Researcher: The target is lysozyme 2 from Crassostrea virginica: SISDQCLRCICEVESGCRAIGCHWDVYSNSCGYFQIKQGYWTDCGSPGHSMESCADNYNCASGCVRSYMDHYIKYNGCADTCESYARMHNGGPNGCKSSHHHATDNYWRLVQAKGCS

The starting minibinder is: KRPSYADMSEAEKQKIVEGLVGDPEFRELVEEISELPELDIDEIEELLREAAEESDDEDFAAFYADLAENLAELAKDAESPEDAADALNGILY

Here is the predicted structure of the unmutated complex.
Amino acid sequence: SISDQCLRCICEVESGCRAIGCHWDVYSNSCGYFQIKQGYWTDCGSPGHSMESCADNYNCASGCVRSYMDHYIKYNGCADTCESYARMHNGGPNGCKSSHHHATDNYWRLVQAKGCS
Amino acid sequence: KRPSYADMSEAEKQKIVEGLVGDPEFRELVEEISELPELDIDEIEELLREAAEESDDEDFAAFYADLAENLAELAKDAESPEDAADALNGILY
């Protein structure tokens, strides 16, 4: 499962680990501590009152991230590492696969810069 | 009458996406594109235009049509069918 340290690095990359609300990103909003989108929130079980309110509550948002990661790591074949989880956060359920590394490399470097490995 | 998808507000677009993430046809489309790495950009565009024509929901149809028109821009760094699938996943995640 994703470690607390890894969650904090991703949180720092996405928002400075703050409840920053929603930001429009091409076709949909990315919200909160982890800048999650509607599909992500649906896949983690739609916790809380709404995607927007859950995303701005650290306990709800981090629980959502853990649920999303636990769900997909079982099926995508990726190693149980912060690198895999960072790539999944940025590139979706399969973002950690070698075929998708080119799309998620830059994001992983940003997470590493926050002190994760 | 509602304007085209491109003319809709961000709030209106977000509500359409909220409906799409729960729509089995949309979920199947995204999964199909990501499981068929041999599809090129033109084939993905055709699938999206087909979805626009087949959709019973006017807002979903407008979304699919807009996405088909802008696929090259959304995937402008795309070098393979996997890259195009990654761009589509970026709508959800």

Modeller: Every structure and binding effect here is computed, not measured.

Researcher: K to V at binder position 13: keep or toss, binding-wise?

Modeller: Toss; predicted binding worsens. K13, in helix 1, rests against target W24. Valine still touches that ring, but binder Y5 loses its packing on target Y27, and binder Y93 on target G39 and D43. Lysine's long, flexible chain may seat the binder better. The starting design remains our template, the best design so far, on which each mutant is built.

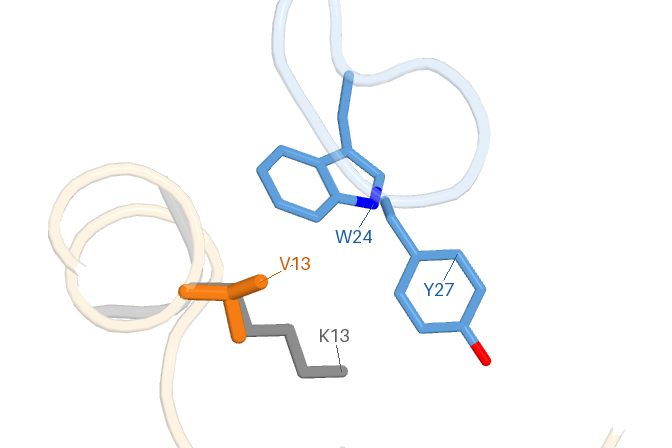
K to V at position 13 with target W24 and Y27, showing the old side chain in gray, the new in orange and target residues in blue. Throughout, dashed lines are the polar contacts of just the one model drawn; the text goes by what most predictions agree on, which may be fewer bonds.

Researcher: How does E to F at position 10 compare with the template?

Modeller: It probably matches the template, so E10 stays. Both side chains lie against target W24 from helix 1, and an aromatic partner for that tryptophan brings no predicted advantage.

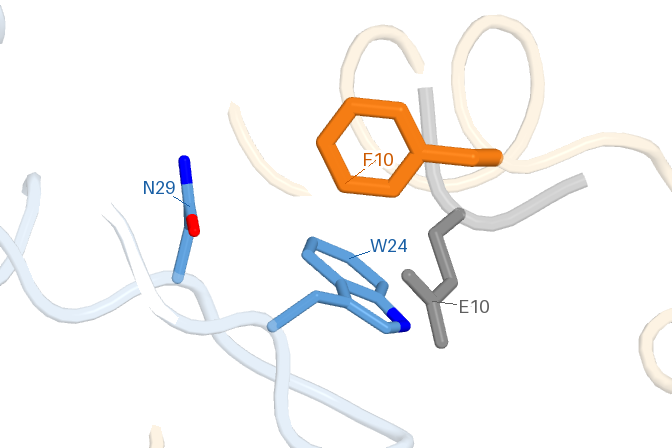
E to F at position 10, with target W24 and N29.

Researcher: Does binding rise after L to F at position 74 and D to Q at position 83?

Modeller: No, it is predicted to stay flat, and neither is kept. L74 in helix 4 packs against target Y27, and D83 in helix 5 hydrogen-bonds to target H102. Both contacts disappear, perhaps offset by new ones, including hydrogen bonds from binder S34 to target N94 and H100.

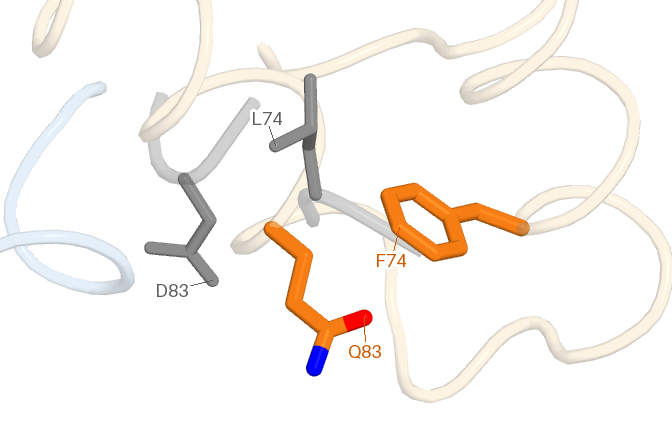
L to F at position 74 and D to Q at position 83, with the old binder laid onto the new pose.

Researcher: For S to D at position 34, which way does binding move, if at all?

Modeller: Upward: predicted binding improves. S34 in helix 2 has no lasting contact in the template, whereas aspartate hydrogen-bonds to target N94 and H100 and sits against the histidine. A carboxylate accepts hydrogen bonds well, which likely suits this polar patch. D34 joins the template.

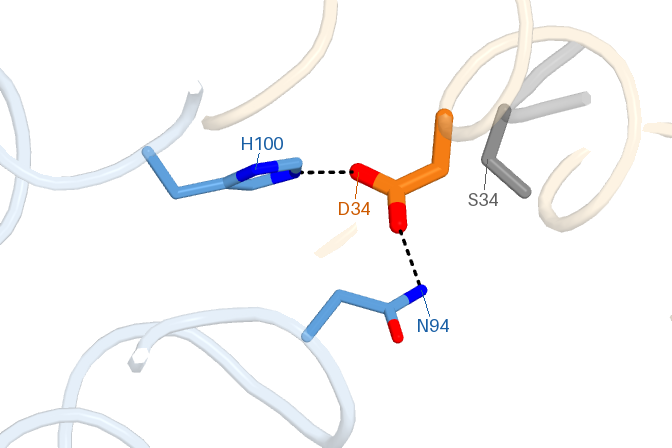
S to D at position 34, with target N94 and H100.

Researcher: A to E at position 65: keep or toss?

Modeller: Either. Modelled binding is unaffected, and A65 stays. Neither residue engages the target from this helix 4 position, and contacts gained elsewhere bring no clear benefit.

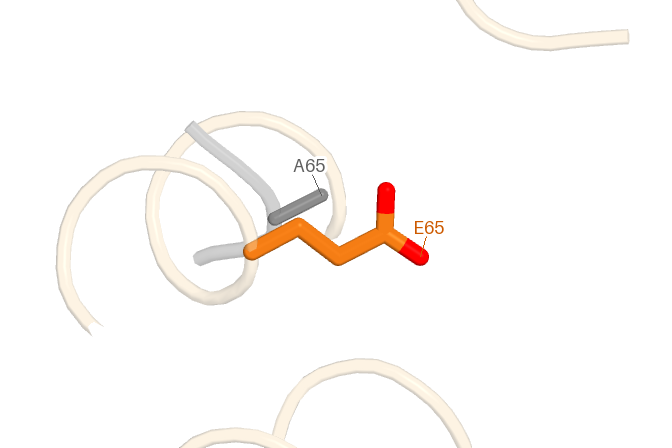
A to E at binder position 65.

Researcher: Evaluate R to Q at position 27 against the template.

Modeller: It probably underperforms, so R27 stays. This helix 2 arginine forms a salt bridge with target D43. Glutamine, shorter and neutral, makes no lasting contact, so the lost charge pair is the likely cause.

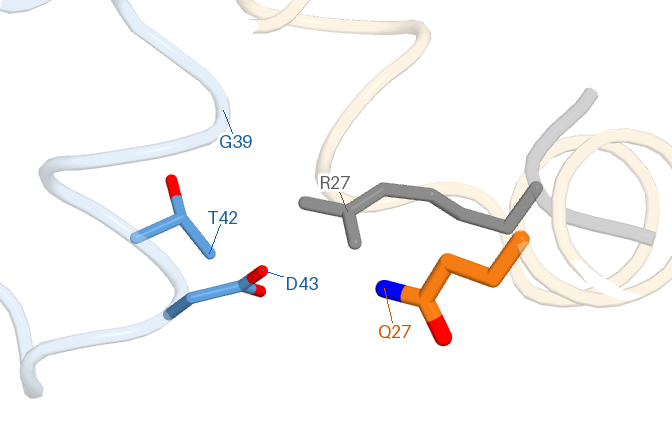
R to Q at position 27, with target G39, T42 and D43.

Researcher: Does binding rise after D to N at position 66 and A to G at position 78?

Modeller: Yes, it is predicted to rise, and both enter the template. D66 in helix 4 hydrogen-bonds to target Y27, while asparagine does not, and loop position 78 stays out of contact. Binder V21 gains packing on target T42, but binder Y5, F63 and L67 lose theirs on target Y27. These contacts don't explain the gain, and neither replacement can be credited alone.

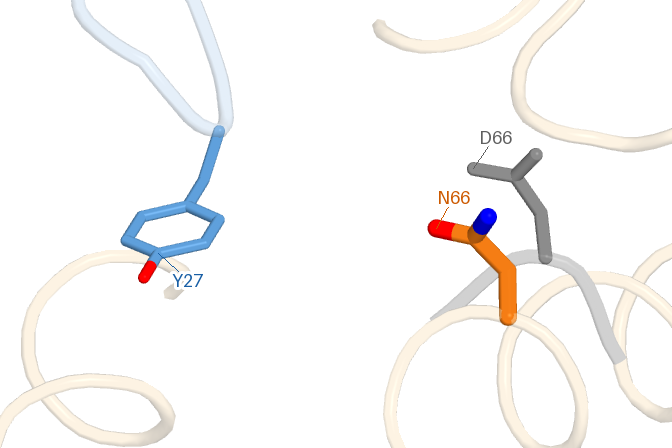
D to N at position 66, with target Y27.

Researcher: Which way does binding go with E to I at position 10, Q to Y at position 14, R to K at position 27 and L to Y at position 92?

Modeller: Sharply downward in the prediction, so none is kept. In the template, E10 touches target W24, Q14 hydrogen-bonds to the backbone of target N29, R27 pairs with target D43, and L92 bonds backbone to backbone with target G39 and Y40. The mutant cannot be placed reliably on the target, so its contacts are unknown and no single replacement can be blamed.

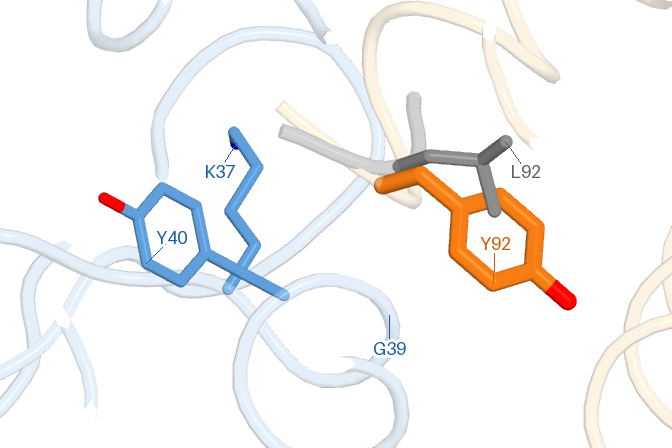
L to Y at position 92, with target K37, G39 and Y40.

Researcher: A to V at position 87 with I to L at position 91: keep or toss?

Modeller: Either. Computed binding is unaffected, and the template stands. Both helix 5 positions still lean on target Y27, and the backbone hydrogen bond between position 91 and target S28 survives. The ring seems to tolerate modest changes among aliphatic neighbours.

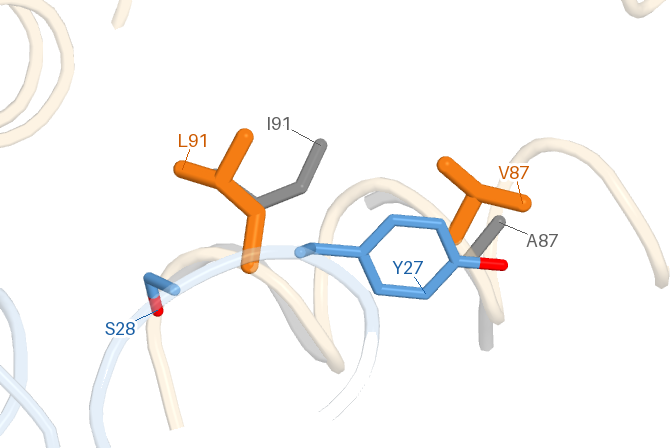
A to V at position 87 and I to L at position 91, with target Y27 and S28.

Researcher: How does L to I at position 71 compare with the template?

Modeller: It probably outperforms it, and I71 is carried forward. Neither residue has a stable target contact, so the interface offers no explanation. Moving the side chain's branch point might alter how helix 4 packs within the binder, but that is conjecture.

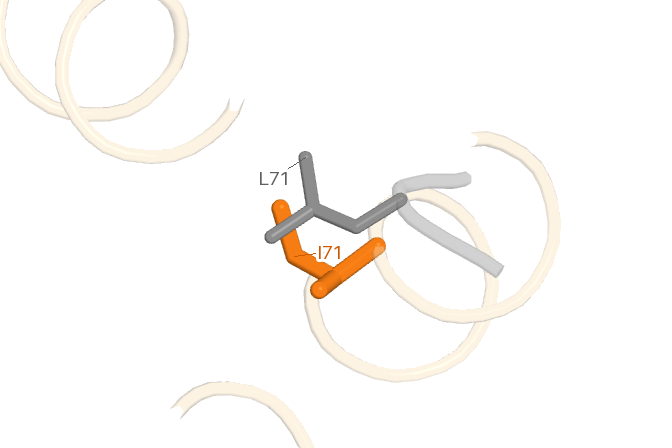
L to I at binder position 71.

Researcher: Does binding rise after G to E at position 22, E to D at position 43, N to H at position 70 and A to V at position 87?

Modeller: Yes, slightly, in the prediction, and all four join the template. Previously idle positions engage: E22 in helix 1 hydrogen-bonds to target T42, and H70 in helix 4 offers target Y27 both ring packing and a hydrogen bond. Binder F63 and L67 also return to that tyrosine. However, V87 only grazes it where alanine packed against it, and binder position 43, in helix 3, stays out of contact. The new contacts may help, but their shares cannot be separated.

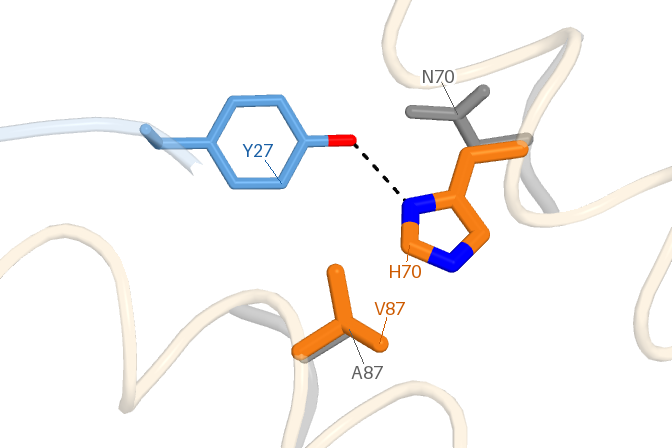
N to H at position 70 and A to V at position 87, with target Y27.

Researcher: For P to K at position 24 with E to A at position 28, what is the direction of any change?

Modeller: No directional change is predicted, and neither is adopted. Both helix 2 positions lack steady target contacts before and after. Hydrogen bonds appear elsewhere, to target N94 and H102, without evident benefit.

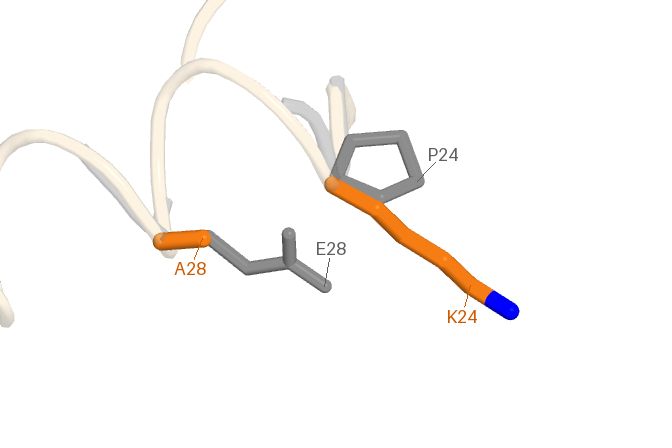
P to K at position 24 and E to A at position 28 of the binder.

Researcher: D to N at position 59: keep or toss?

Modeller: Either. Expected binding is unaffected, so D59 stays. This helix 4 position is off the interface with either residue. Binder E18 no longer sits near the like charge of target E52, but that relief seems to matter little.

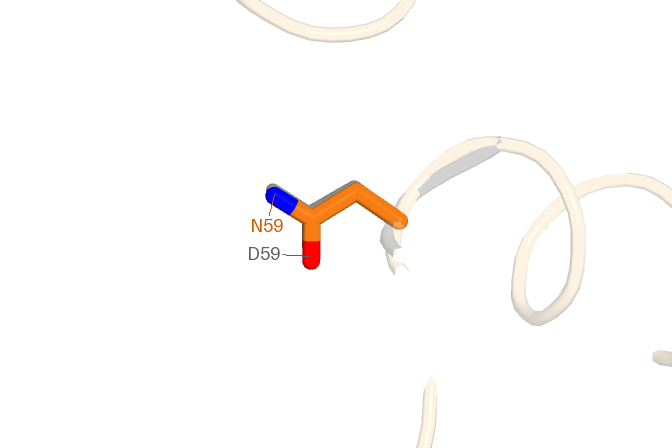
D to N at binder position 59.

Researcher: Evaluate the mutant with K to V at position 13, R to V at position 27, I to E at position 91 and Y to Q at position 93.

Modeller: It probably underperforms the template by a wide margin, and is dropped. No trustworthy bound arrangement emerges. Valine at 13 is already unfavourable alone, and valine at 27 cannot form a salt bridge with target D43. Glutamate puts a charge where I91 meets target Y27, and glutamine removes the terminal ring that lies against target Y40, Y68, G92 and P93. Any of these could contribute.

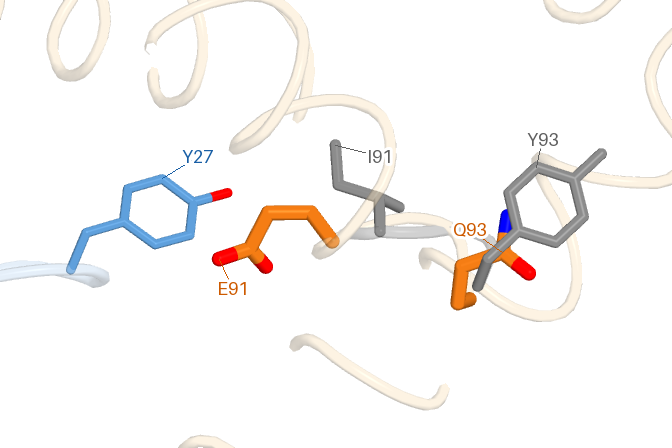
I to E at position 91 and Y to Q at position 93, with target Y27 and the old binder laid onto the new pose.

Researcher: Does binding rise after K to F at position 13 and D to T at position 34?

Modeller: No, predicted binding falls steeply, and both are discarded. F13 keeps the contact with target W24 and also reaches target Y27. T34 loses aspartate's hydrogen bonds to target N94 and H100 and only brushes the histidine, while binder L92 loses its backbone bond to target G39. Losing the carboxylate is a plausible cause, given aspartate's advantage over serine, though phenylalanine may hurt too.

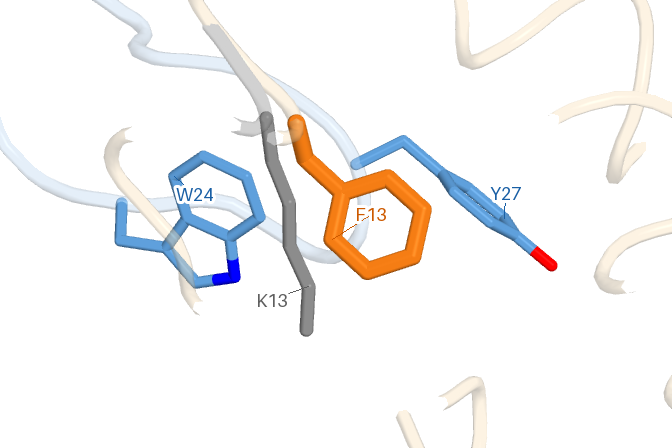
K to F at position 13, with target W24 and Y27.

Researcher: Which way does binding move with K to R at position 13, R to Q at position 27, D to S at position 34 and Y to E at position 93?

Modeller: Downward: modelled binding deteriorates greatly, and the template stands. The mutant's placement is too uncertain to read contacts from. Q27 and S34 each fare worse than R27 and D34 in single comparisons, and E93 trades a packed ring for a negative charge where tyrosine bonds to the acidic target D43. What R13 does beside target W24 cannot be isolated.

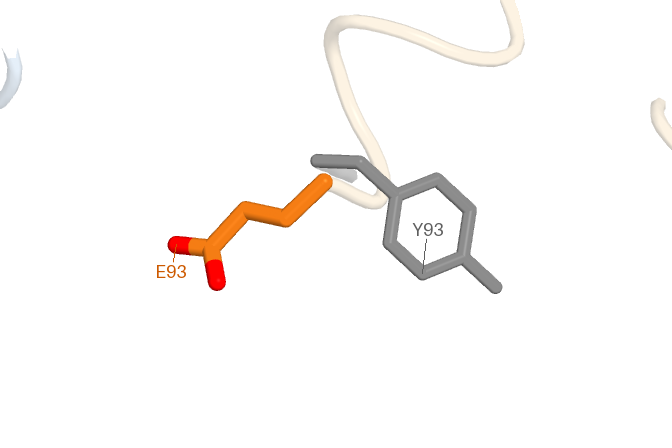
Y to E at position 93, with the old binder laid onto the new pose.

Researcher: A to E at position 65, now on the current template: keep or toss?

Modeller: Either. Predicted binding is again unaffected, and A65 stays. The position still has no target partner, and new packing of binder L36 against target S99 and H100 makes no clear difference.

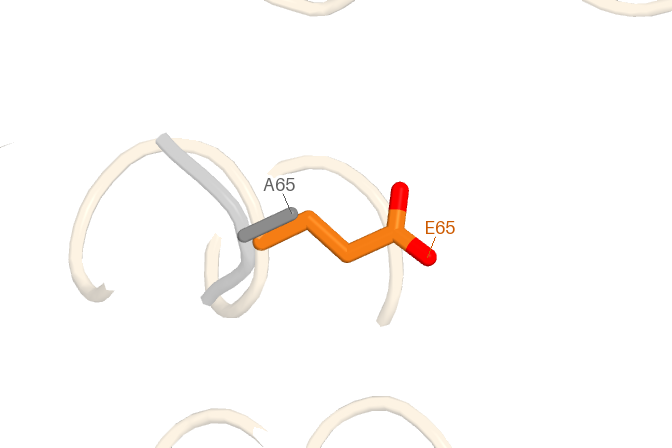
A to E at binder position 65.

Researcher: How does Q to D at position 14 with L to N at position 92 compare with the template?

Modeller: It probably underperforms badly, so neither is kept. D14 in helix 1 preserves glutamine's packing and hydrogen bond with target N29, but brings a negative charge near target E52. N92 in helix 5 keeps the backbone bond to target Y40, yet loses both the bond and the packing with target G39. Repulsion and a loosened helix end could each contribute.

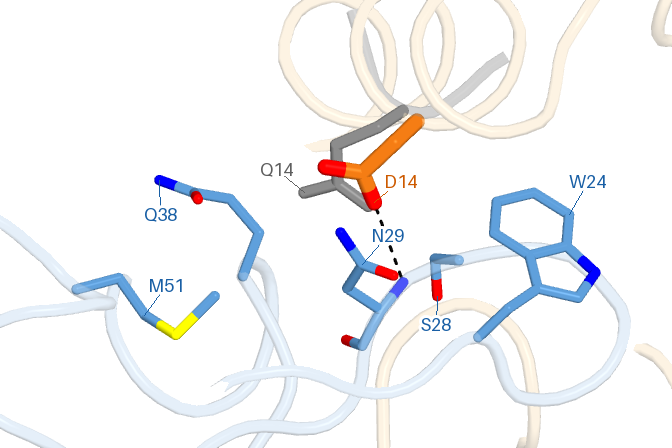
Q to D at position 14, with target W24, S28, N29, Q38 and M51.

Researcher: Does binding rise after L to A at position 92?

Modeller: No, it is predicted to fall slightly, so L92 stays. Alanine only skims target G39 and Y40, without leucine's backbone bonds. Its neighbours also lose hydrogen bonds, I91 to target S28 and Y93 to target D43. Leucine's bulk may hold this stretch of backbone in position to bond.

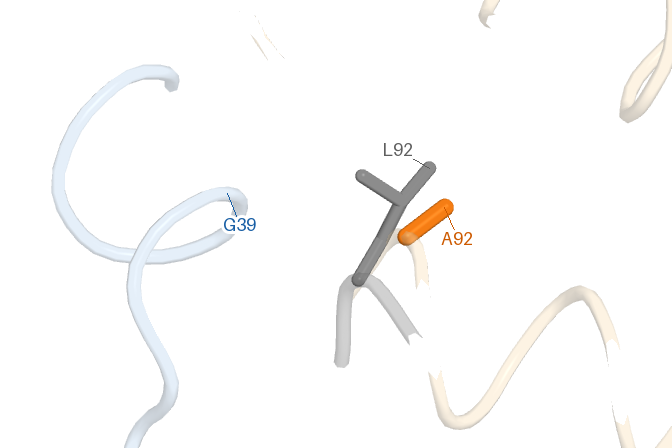
L to A at position 92, with target G39.

Researcher: Which design is best overall?

Modeller: The current template, with a confidently modelled interface and far better predicted binding than the start. It carries E22, D34, D43, N66, H70, I71, G78 and V87: KRPSYADMSEAEKQKIVEGLVEDPEFRELVEEIDELPELDIDDIEELLREAAEESDDEDFAAFYANLAEHIAELAKDGESPEDAADVLNGILY

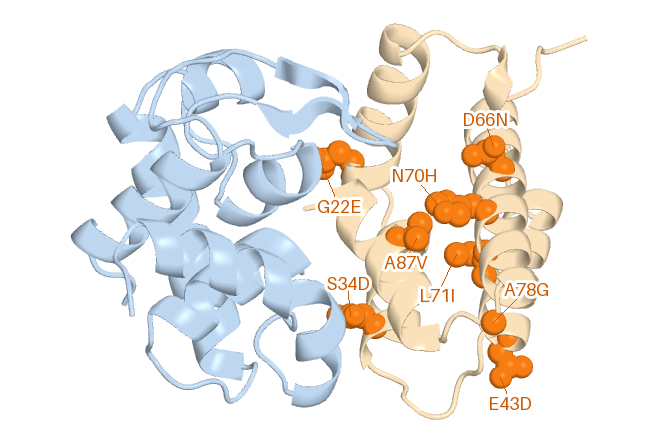
The final complex, with the target pale blue, the binder pale orange and side chains that differ from the start as orange spheres.

Researcher: What does this target want from a binder?

Modeller: The predictions favor charged anchors on helix 2: arginine at 27 for target D43, and aspartate at 34 for target N94 and H100. Single replacements support both. On helix 1 they prefer lysine to valine at 13, beside target W24, while position 10 accepts glutamate or phenylalanine. Neutral Q14 appears to suit target N29, and E22 reaches target T42.

At the binder's far end, they favor leucine at 92, bonding through its backbone to target G39 and Y40. An aliphatic residue at 91 and tyrosine at 93 also look worth preserving, though that evidence comes from combined replacements. Target Y27 is surrounded by the binder's aromatic and aliphatic side chains: Y5, F63, L67, H70 and I91. Away from the interface, isoleucine is favored at 71 for reasons the contacts don't reveal.

The predictions argue against neutralizing either anchor or shrinking position 92 and, less certainly, against acidic residues at 14, 91 or 93. Changing the charge at non-contacting positions such as 59 and 65 is expected to do little.